# Designing a minibinder for bacterial Peptidase S16

The target is Peptidase S16, from Bacteria.

Target sequence: MIKIIEQLPLFPLGTVLFPGAPLNLHIFEERYRLMIARCLEEKQPFGVVLLRSGEEVEEGRLATEPPIPCEIGTLAYIDNSVHLEDGRYLLTAVGRERFRVRTVIDRAPYLVATVELLDEVEGDGLEPAIAQLRSTYESYWQAVARATGSDIEIEKLPDDAVALTYDLADRLQVTMPRKQAWLEGTAANRARSMTAVLRAELSLLPRPDLDGDGGPGYSLN

Starting binder: DRIEEILEKLERFLQSEFPNFDIELEFDPESDILKAKVKEIKSEEDEKKAFELSEILRPLKNVLKRQ

Backbone model:
Amino acid sequence: MIKIIEQLPLFPLGTVLFPGAPLNLHIFEERYRLMIARCLEEKQPFGVVLLRSGEEVEEGRLATEPPIPCEIGTLAYIDNSVHLEDGRYLLTAVGRERFRVRTVIDRAPYLVATVELLDEVEGDGLEPAIAQLRSTYESYWQAVARATGSDIEIEKLPDDAVALTYDLADRLQVTMPRKQAWLEGTAANRARSMTAVLRAELSLLPRPDLDGDGGPGYSLN
Amino acid sequence: DRIEEILEKLERFLQSEFPNFDIELEFDPESDILKAKVKEIKSEEDEKKAFELSEILRPLKNVLKRQ
Repeated sequence: MIKIIEQLPLFPLGTVLFPGAPLNLHIFEERYRLMIARCLEEKQPFGVVLLRSGEEVEEGRLATEPPIPCEIGTLAYIDNSVHLEDGRYLLTAVGRERFRVRTVIDRAPYLVATVELLDEVEGDGLEPAIAQLRSTYESYWQAVARATGSDIEIEKLPDDAVALTYDLADRLQVTMPRKQAWLEGTAANRARSMTAVLRAELSLLPRPDLDGDGGPGYSLN
Repeated sequence: DRIEEILEKLERFLQSEFPNFDIELEFDPESDILKAKVKEIKSEEDEKKAFELSEILRPLKNVLKRQ
């Protein structure tokens, strides 16, 4: 069954919102204060879409082009809000369903669109991809702990495979086009891509192998 | 009702933690949104306090929902 939201307010942002992730917002522009007021009054979500910046493309020449919102985004449900006397809002929203923009209905004062809600797609080989991701995540953070000389507690990953991929997608520091690709893809593809990202980062850290130094740092010796 | 009694206690708590603010809490169980309304942002310190208030609302909402 295809689920449609006929008139979803859209909030283009320079970041990707993942299902389950929190989003903290300082709303100061008049148009978005109007949007939030409507969402609160009508008890409805808004949609977050990545606003692609020309600045992400090299050379800055593309920085002069108008930003284009991505077609796949995430519903944001307001969890709490502080309404300031000057009309600003400070709020936390939480990501839920992903959606695809079908038709933009209005562009002023803010975007309003008809959207189709997207079901999660696990993709082929999700279980082995998740197993590999969990193993790589543990190795990566152990290597970070060694490199920094700190007792970093490794955050427990969600037990649910799909939720795990969204949790890591939110926390990993990668480019916004990469995060958008994770939002648009299958869970298995997200897991494989994240494993590759973590392996690349791991290869840049000091190794635990014995090689005469043993990774000595200045440890009193 | 019970929810309104808890909200009044939370308002008094918040008012004591943020004495320069005039705080009014509202919880809508249908939308599951906790709202605070704040008067008088006069200084940079007040701005910082407003962000702190925003951060506290999330755990306070959990108190309401456990009733």

All structures and binding outcomes here come from computation, not measurement.

## Round 1

Problem: The starting binder is our first template. Its Asp28 forms a salt bridge with target Lys43, and its Leu34, in the second strand, pairs backbone to backbone with target Asp79 and Ser81. What do D28E and L34S do?

Solution: The variant is predicted to bind far worse, and cannot be placed reliably on the target. Glutamate keeps the charge, so suspicion leans toward serine, which may support the strand less well than leucine.

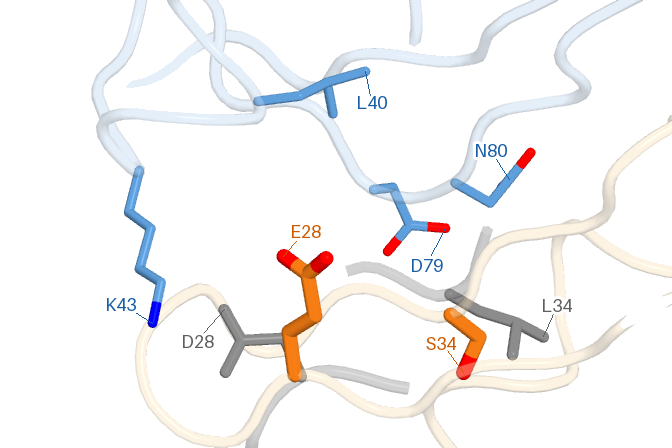
L34S and D28E overlaid on the template pose, with old side chains gray, new ones orange, and target residues including Lys43 and Asp79 blue. Each close-up shows one of several predicted models, with close polar atoms joined by dashes; the text goes by what most predictions agree on, which may be fewer bonds.

## Round 2

Problem: Binder Ala36 pairs with the backbone of target Ser81 and His83 and touches Val82. Ser54, in the binder's second helix, rests on target Leu90. How do A36Y and S54F fare?

Solution: Predicted affinity decreases sharply, and no dependable complex emerges. Two aromatic rings replacing small side chains may crowd the paired strands apart.

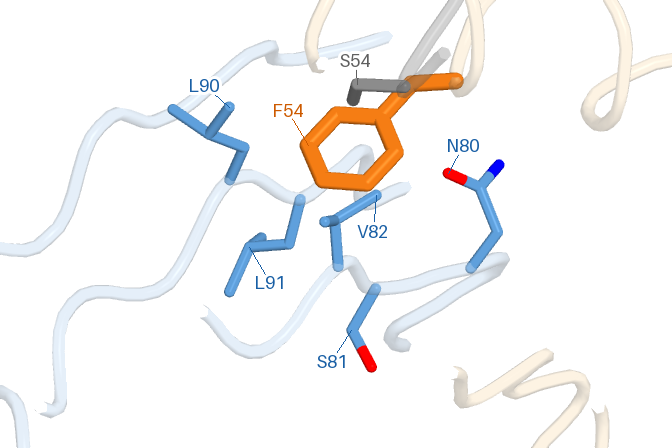
S54F overlaid on the template pose, near target Val82 and Leu90.

## Round 3

Problem: Binder Asp32 grazes target Ile78 and Asp79, while binder Arg58 skims a patch including target Asn80 and Thr92. What follows from D32K and R58N?

Solution: This is a much poorer predicted binder, with an uncertain position. The faint original contacts do not explain the loss.

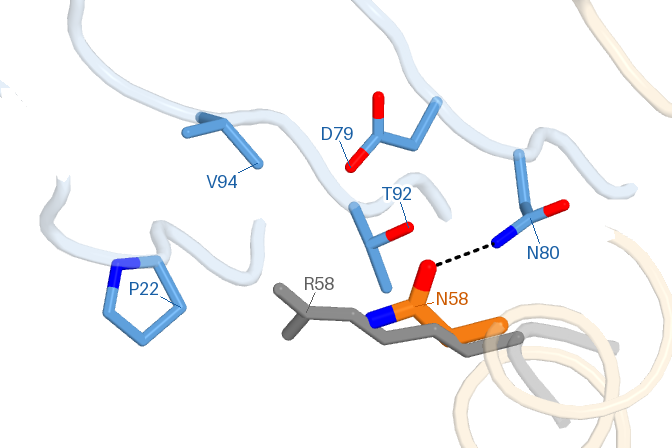
R58N near target Pro22, Asn80 and Thr92.

## Round 4

Problem: A helical turn beyond the lightly engaged Arg58, binder Lys61 bonds to both the backbone and the carboxylate of target Asp79. What if they trade side chains, through R58K and K61R?

Solution: The swap is predicted to bind better and becomes the template. Binder Lys58 hydrogen-bonds to target Asn24 and touches Thr92. Binder Arg61 keeps both links to Asp79 and also packs against it. Either edit could supply the gain.

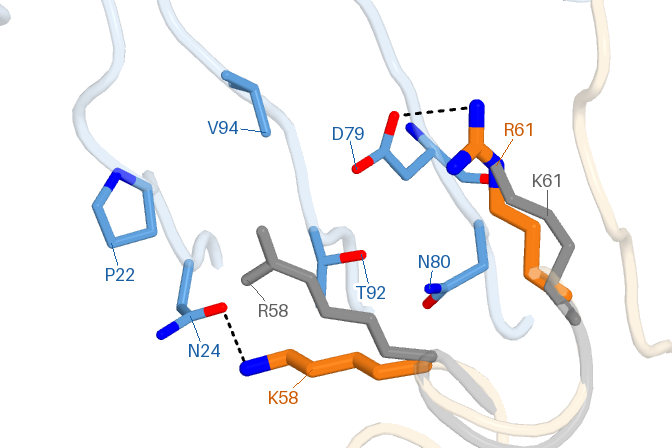
R58K and K61R near target Asn24, Asp79 and Thr92.

## Round 5

Problem: Like Leu34, binder Val38 pairs with the target backbone, here at His83 and Glu85, and it also covers Val82 and Leu84. What happens with L34Q and V38A?

Solution: The edits are predicted to impair binding severely, leaving no trustworthy pose. Alanine offers less nonpolar surface and favors strands less than valine, which may contribute.

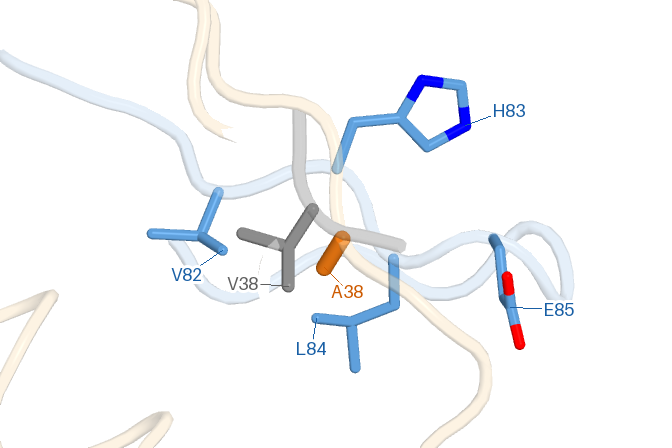
V38A overlaid on the template pose, near target Val82 and Leu84.

## Round 6

Problem: Binder Asp28 meets the charge of target Lys43, and binder Leu34 joins the strand pairing. Where do D28Q and L34F lead?

Solution: The variant is far inferior by the score, and its placement is unresolved. Glutamine cannot form the salt bridge, and phenylalanine, though hydrophobic, may be an awkward substitute for leucine.

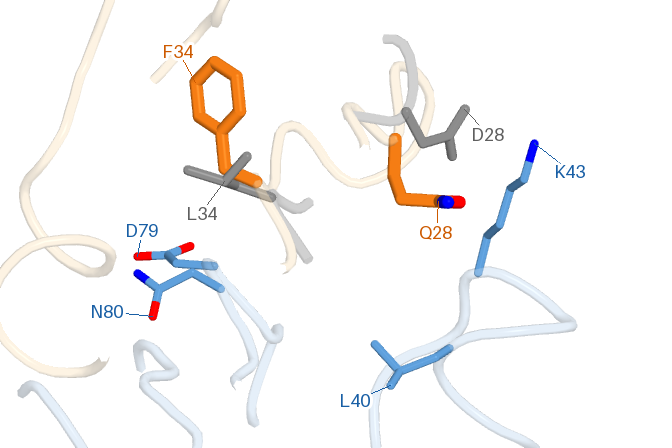
L34F and D28Q overlaid on the template pose, near target Lys43 and Asp79.

## Round 7

Problem: Next to the strand-pairing Leu34, binder Ile33 nestles against target Leu40 and Ile78. What about I33Y with L34N?

Solution: Predicted affinity decreases steeply, with no convincing binding arrangement. Tyrosine may overfill the hydrophobic patch, or asparagine may unsettle the strand.

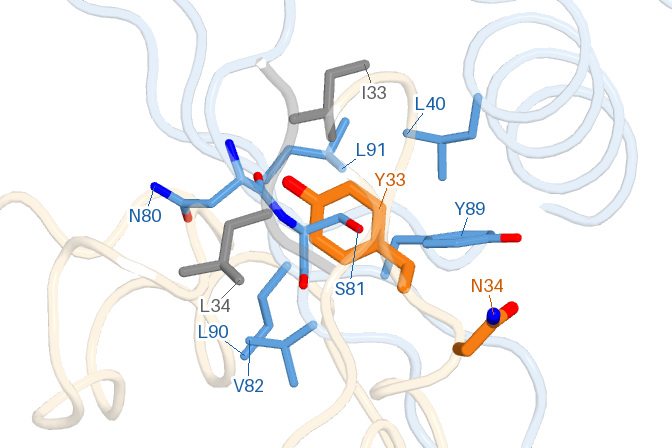
I33Y and L34N overlaid on the template pose, with target Leu40, Asn80 and Ser81.

## Round 8

Problem: Binder Glu40, in a loop, hydrogen-bonds through its backbone to target Glu85, and binder Arg61 forms a salt bridge with target Asp79. What do E40G and R61H bring?

Solution: This design is predicted to bind far better, and both edits enter the template. Binder Gly40 keeps the backbone bond, and its neighbor Lys39 now packs against Glu85. Binder His61 gives up the salt bridge but touches and hydrogen-bonds to both target Asp79 and Asn80. Relief of repulsion between glutamates may help, as may histidine's added contacts.

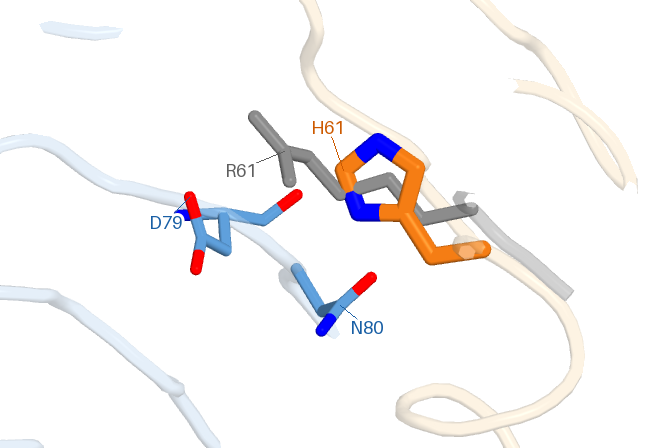
R61H beside target Asp79 and Asn80.

## Round 9

Problem: Binder His61 engages target Asp79 and Asn80, beside the backbone pairing of binder Leu34. How do L34V and H61Q compare with the template?

Solution: They yield a much poorer predicted binder. The pairing survives and binder Lys65 gains a salt bridge to Asp79, but binder Gln61 lacks the bond to that residue's backbone, and binder Leu57 leaves target Val82. The helix may sit less snugly.

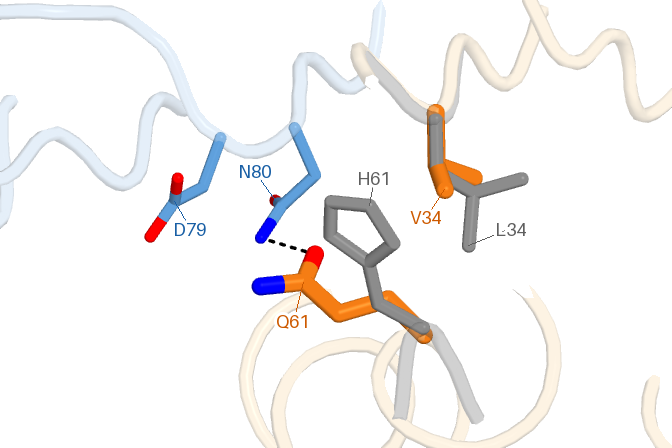
H61Q and L34V beside target Asp79 and Asn80.

## Round 10

Problem: On the binder's second helix, Glu47 forms a salt bridge with target Arg88, and Leu57 lies against target Asn80 and Val82. What do E47W and L57Q do?

Solution: They are predicted to impair binding greatly, and the contacts cannot be assigned reliably. Losing a charge pair and making a hydrophobic contact polar are both plausible causes.

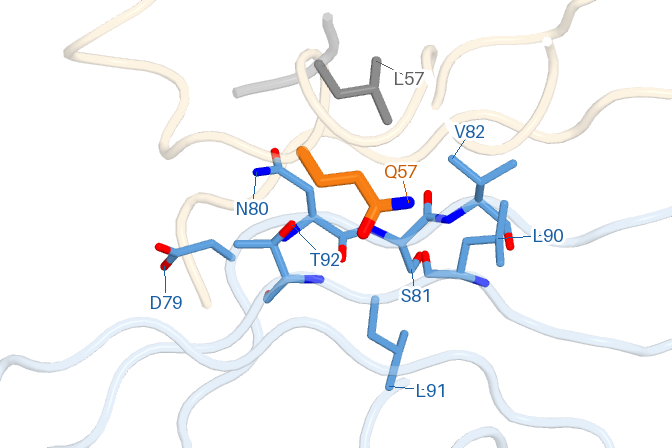
L57Q overlaid on the template pose, near target Asn80 and Val82.

## Round 11

Problem: Binder loop residue Ser31 touches target Lys43, and binder helix residue Leu53 touches target Val82. What is the effect of S31Q and L53Q?

Solution: By the score, the result is far inferior, and no clear pose appears. A polar amide probably suits the nonpolar Val82 less than leucine does, though the loop edit may also matter.

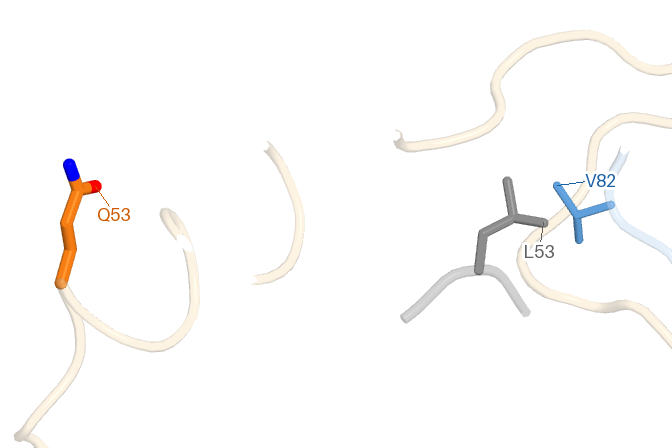
L53Q overlaid on the template pose, beside target Val82.

## Round 12

Problem: Binder Ser54 touches target Leu90, while binder His61 bonds to target Asp79 and Asn80. What comes of S54H with H61R?

Solution: Predicted affinity increases, giving a new template. Binder His54 hydrogen-bonds to target Asn80 and Thr92 and packs against Val82, Leu90 and Leu91, while binder Arg61 restores the Asp79 salt bridge. The binder's Leu53 and Lys58 lose their contacts. Histidine's polar ring seems suited to this mixed surface, although its contribution is not isolated.

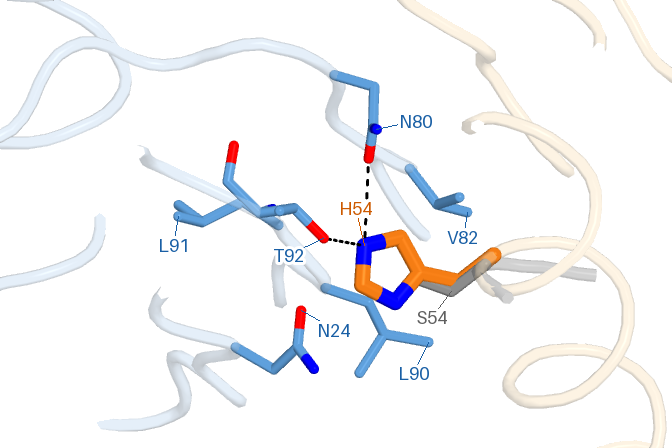
S54H among target Asn80, Val82, Leu90 and Thr92.

## Round 13

Problem: Binder Lys35 leans on target Leu40, directly after the backbone-paired Leu34. How do L34V and K35N fare?

Solution: The variant is predicted to bind far worse, although binder Asn35 hydrogen-bonds to target Ser81. Binder Arg61 loses its bond to the Asp79 backbone and approaches target Arg96. That repulsion and the lost Leu40 packing may outweigh the gains.

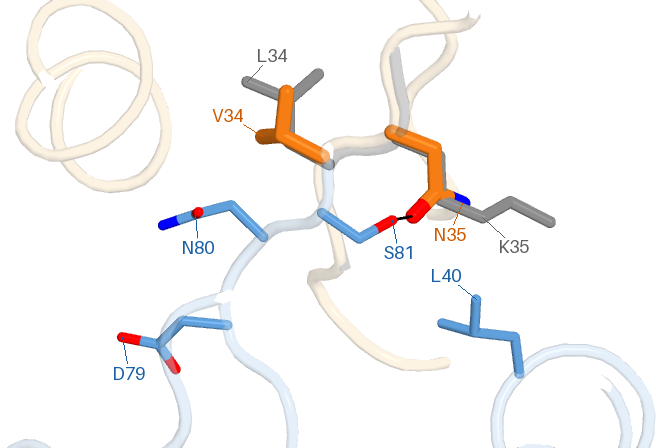
L34V and K35N near target Leu40, Asp79 and Ser81.

## Round 14

Problem: Binder Asp32 only brushes target Asp79, whose backbone pairs with binder Leu34. What if D32Y accompanies L34V?

Solution: Predicted affinity decreases markedly. The tyrosine hardly engages, the binder's Ser31 and Leu57 lose packing, and its Arg61 again drops the backbone bond and nears target Arg96. The recurrence suggests that valine shifts the helix.

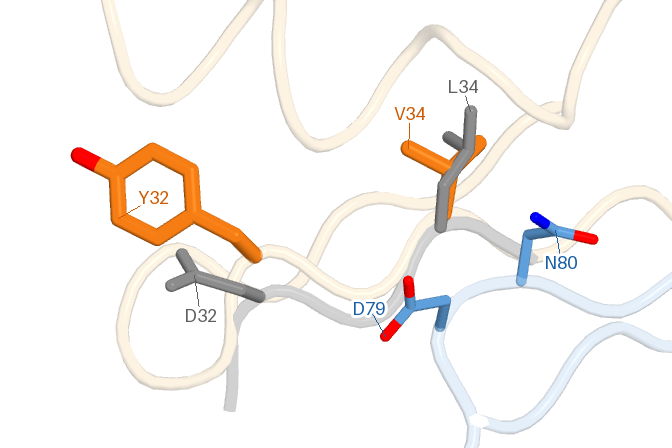
L34V and D32Y near target Asp79 and Asn80.

## Round 15

Problem: Binder Ile33 touches target Leu40 and Ile78, and binder Leu34 pairs with target Asp79 and Ser81. What happens when I33V and L34V shorten both?

Solution: The design is inferior by the score. Binder Val33 no longer reaches Leu40, and binder Arg61 shows the same disturbance. Binder Val34 adds packing against target Asn80, perhaps explaining why this drop is smaller.

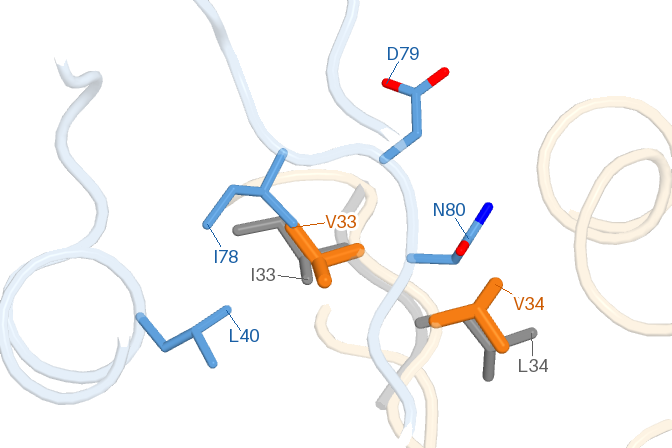
L34V and I33V near target Leu40, Ile78 and Asn80.

## Round 16

Problem: Binder His54 hydrogen-bonds to target Asn80 and Thr92, and binder Leu57 covers target Asn80 and Val82. What do H54F and L57F achieve?

Solution: The pair is predicted to bind worse. Binder Phe57 adds contact with target Ser81, and binder Phe54 still touches target Leu90 and Leu91. Histidine's hydrogen bonds are gone, however, and the added packing apparently fails to replace them.

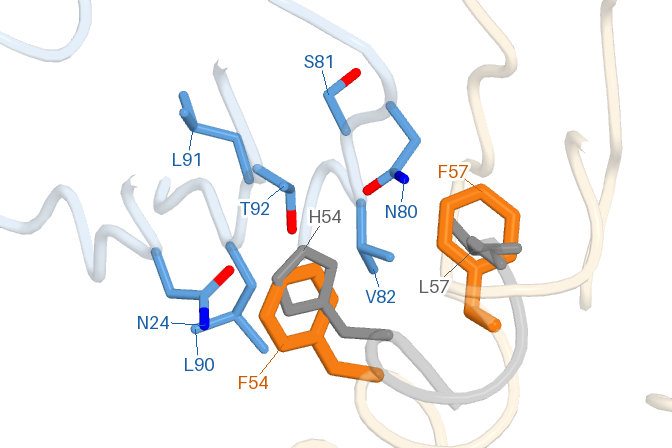
H54F and L57F near target Asn80, Leu90 and Thr92.

## What the target asks of a binder

The best design is the template from round 12. It carries E40G, S54H, R58K and K61R, has a confidently modelled interface, and is predicted to bind far better than the start.

Final binder: DRIEEILEKLERFLQSEFPNFDIELEFDPESDILKAKVKGIKSEEDEKKAFELHEILKPLRNVLKRQ

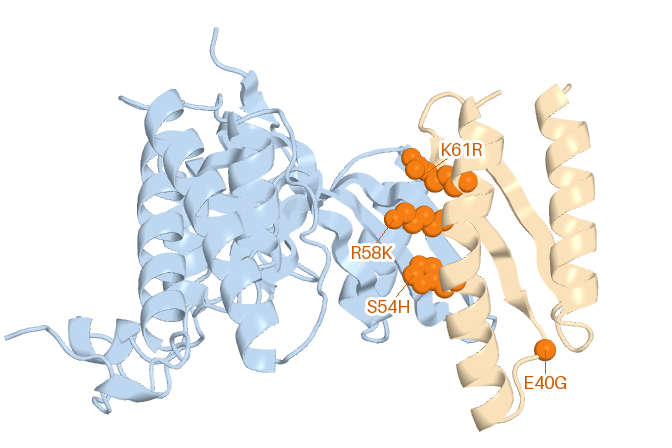
The final complex, with the target pale blue, the binder pale orange and side chains changed from the start as orange spheres.

The predictions favor a binder strand whose Leu34, Ala36 and Val38 pair with the target backbone from Asp79 to Glu85. Nonpolar packing surrounds it: binder Ile33 on target Leu40 and Ile78, binder Phe51 on target His26 and Leu90, and binder Leu57 on target Val82. Acidic binder residues at 28, 30 and 47 complement target Lys43 and Arg88. The favored combination also has glycine at binder position 40, histidine at 54 to both pack and hydrogen-bond, and a residue at 61 that bonds to the target's Asp79 backbone, as arginine and histidine do.

Because the edits come in pairs, single-position lessons remain inferences. The most consistent is to keep binder Leu34, since every variant replacing it is a poorer predicted binder. The predictions also discourage bulk at binder position 36, shrinking Val38, polar replacements for Leu53 or Leu57, and removing the acids at 28 or 47.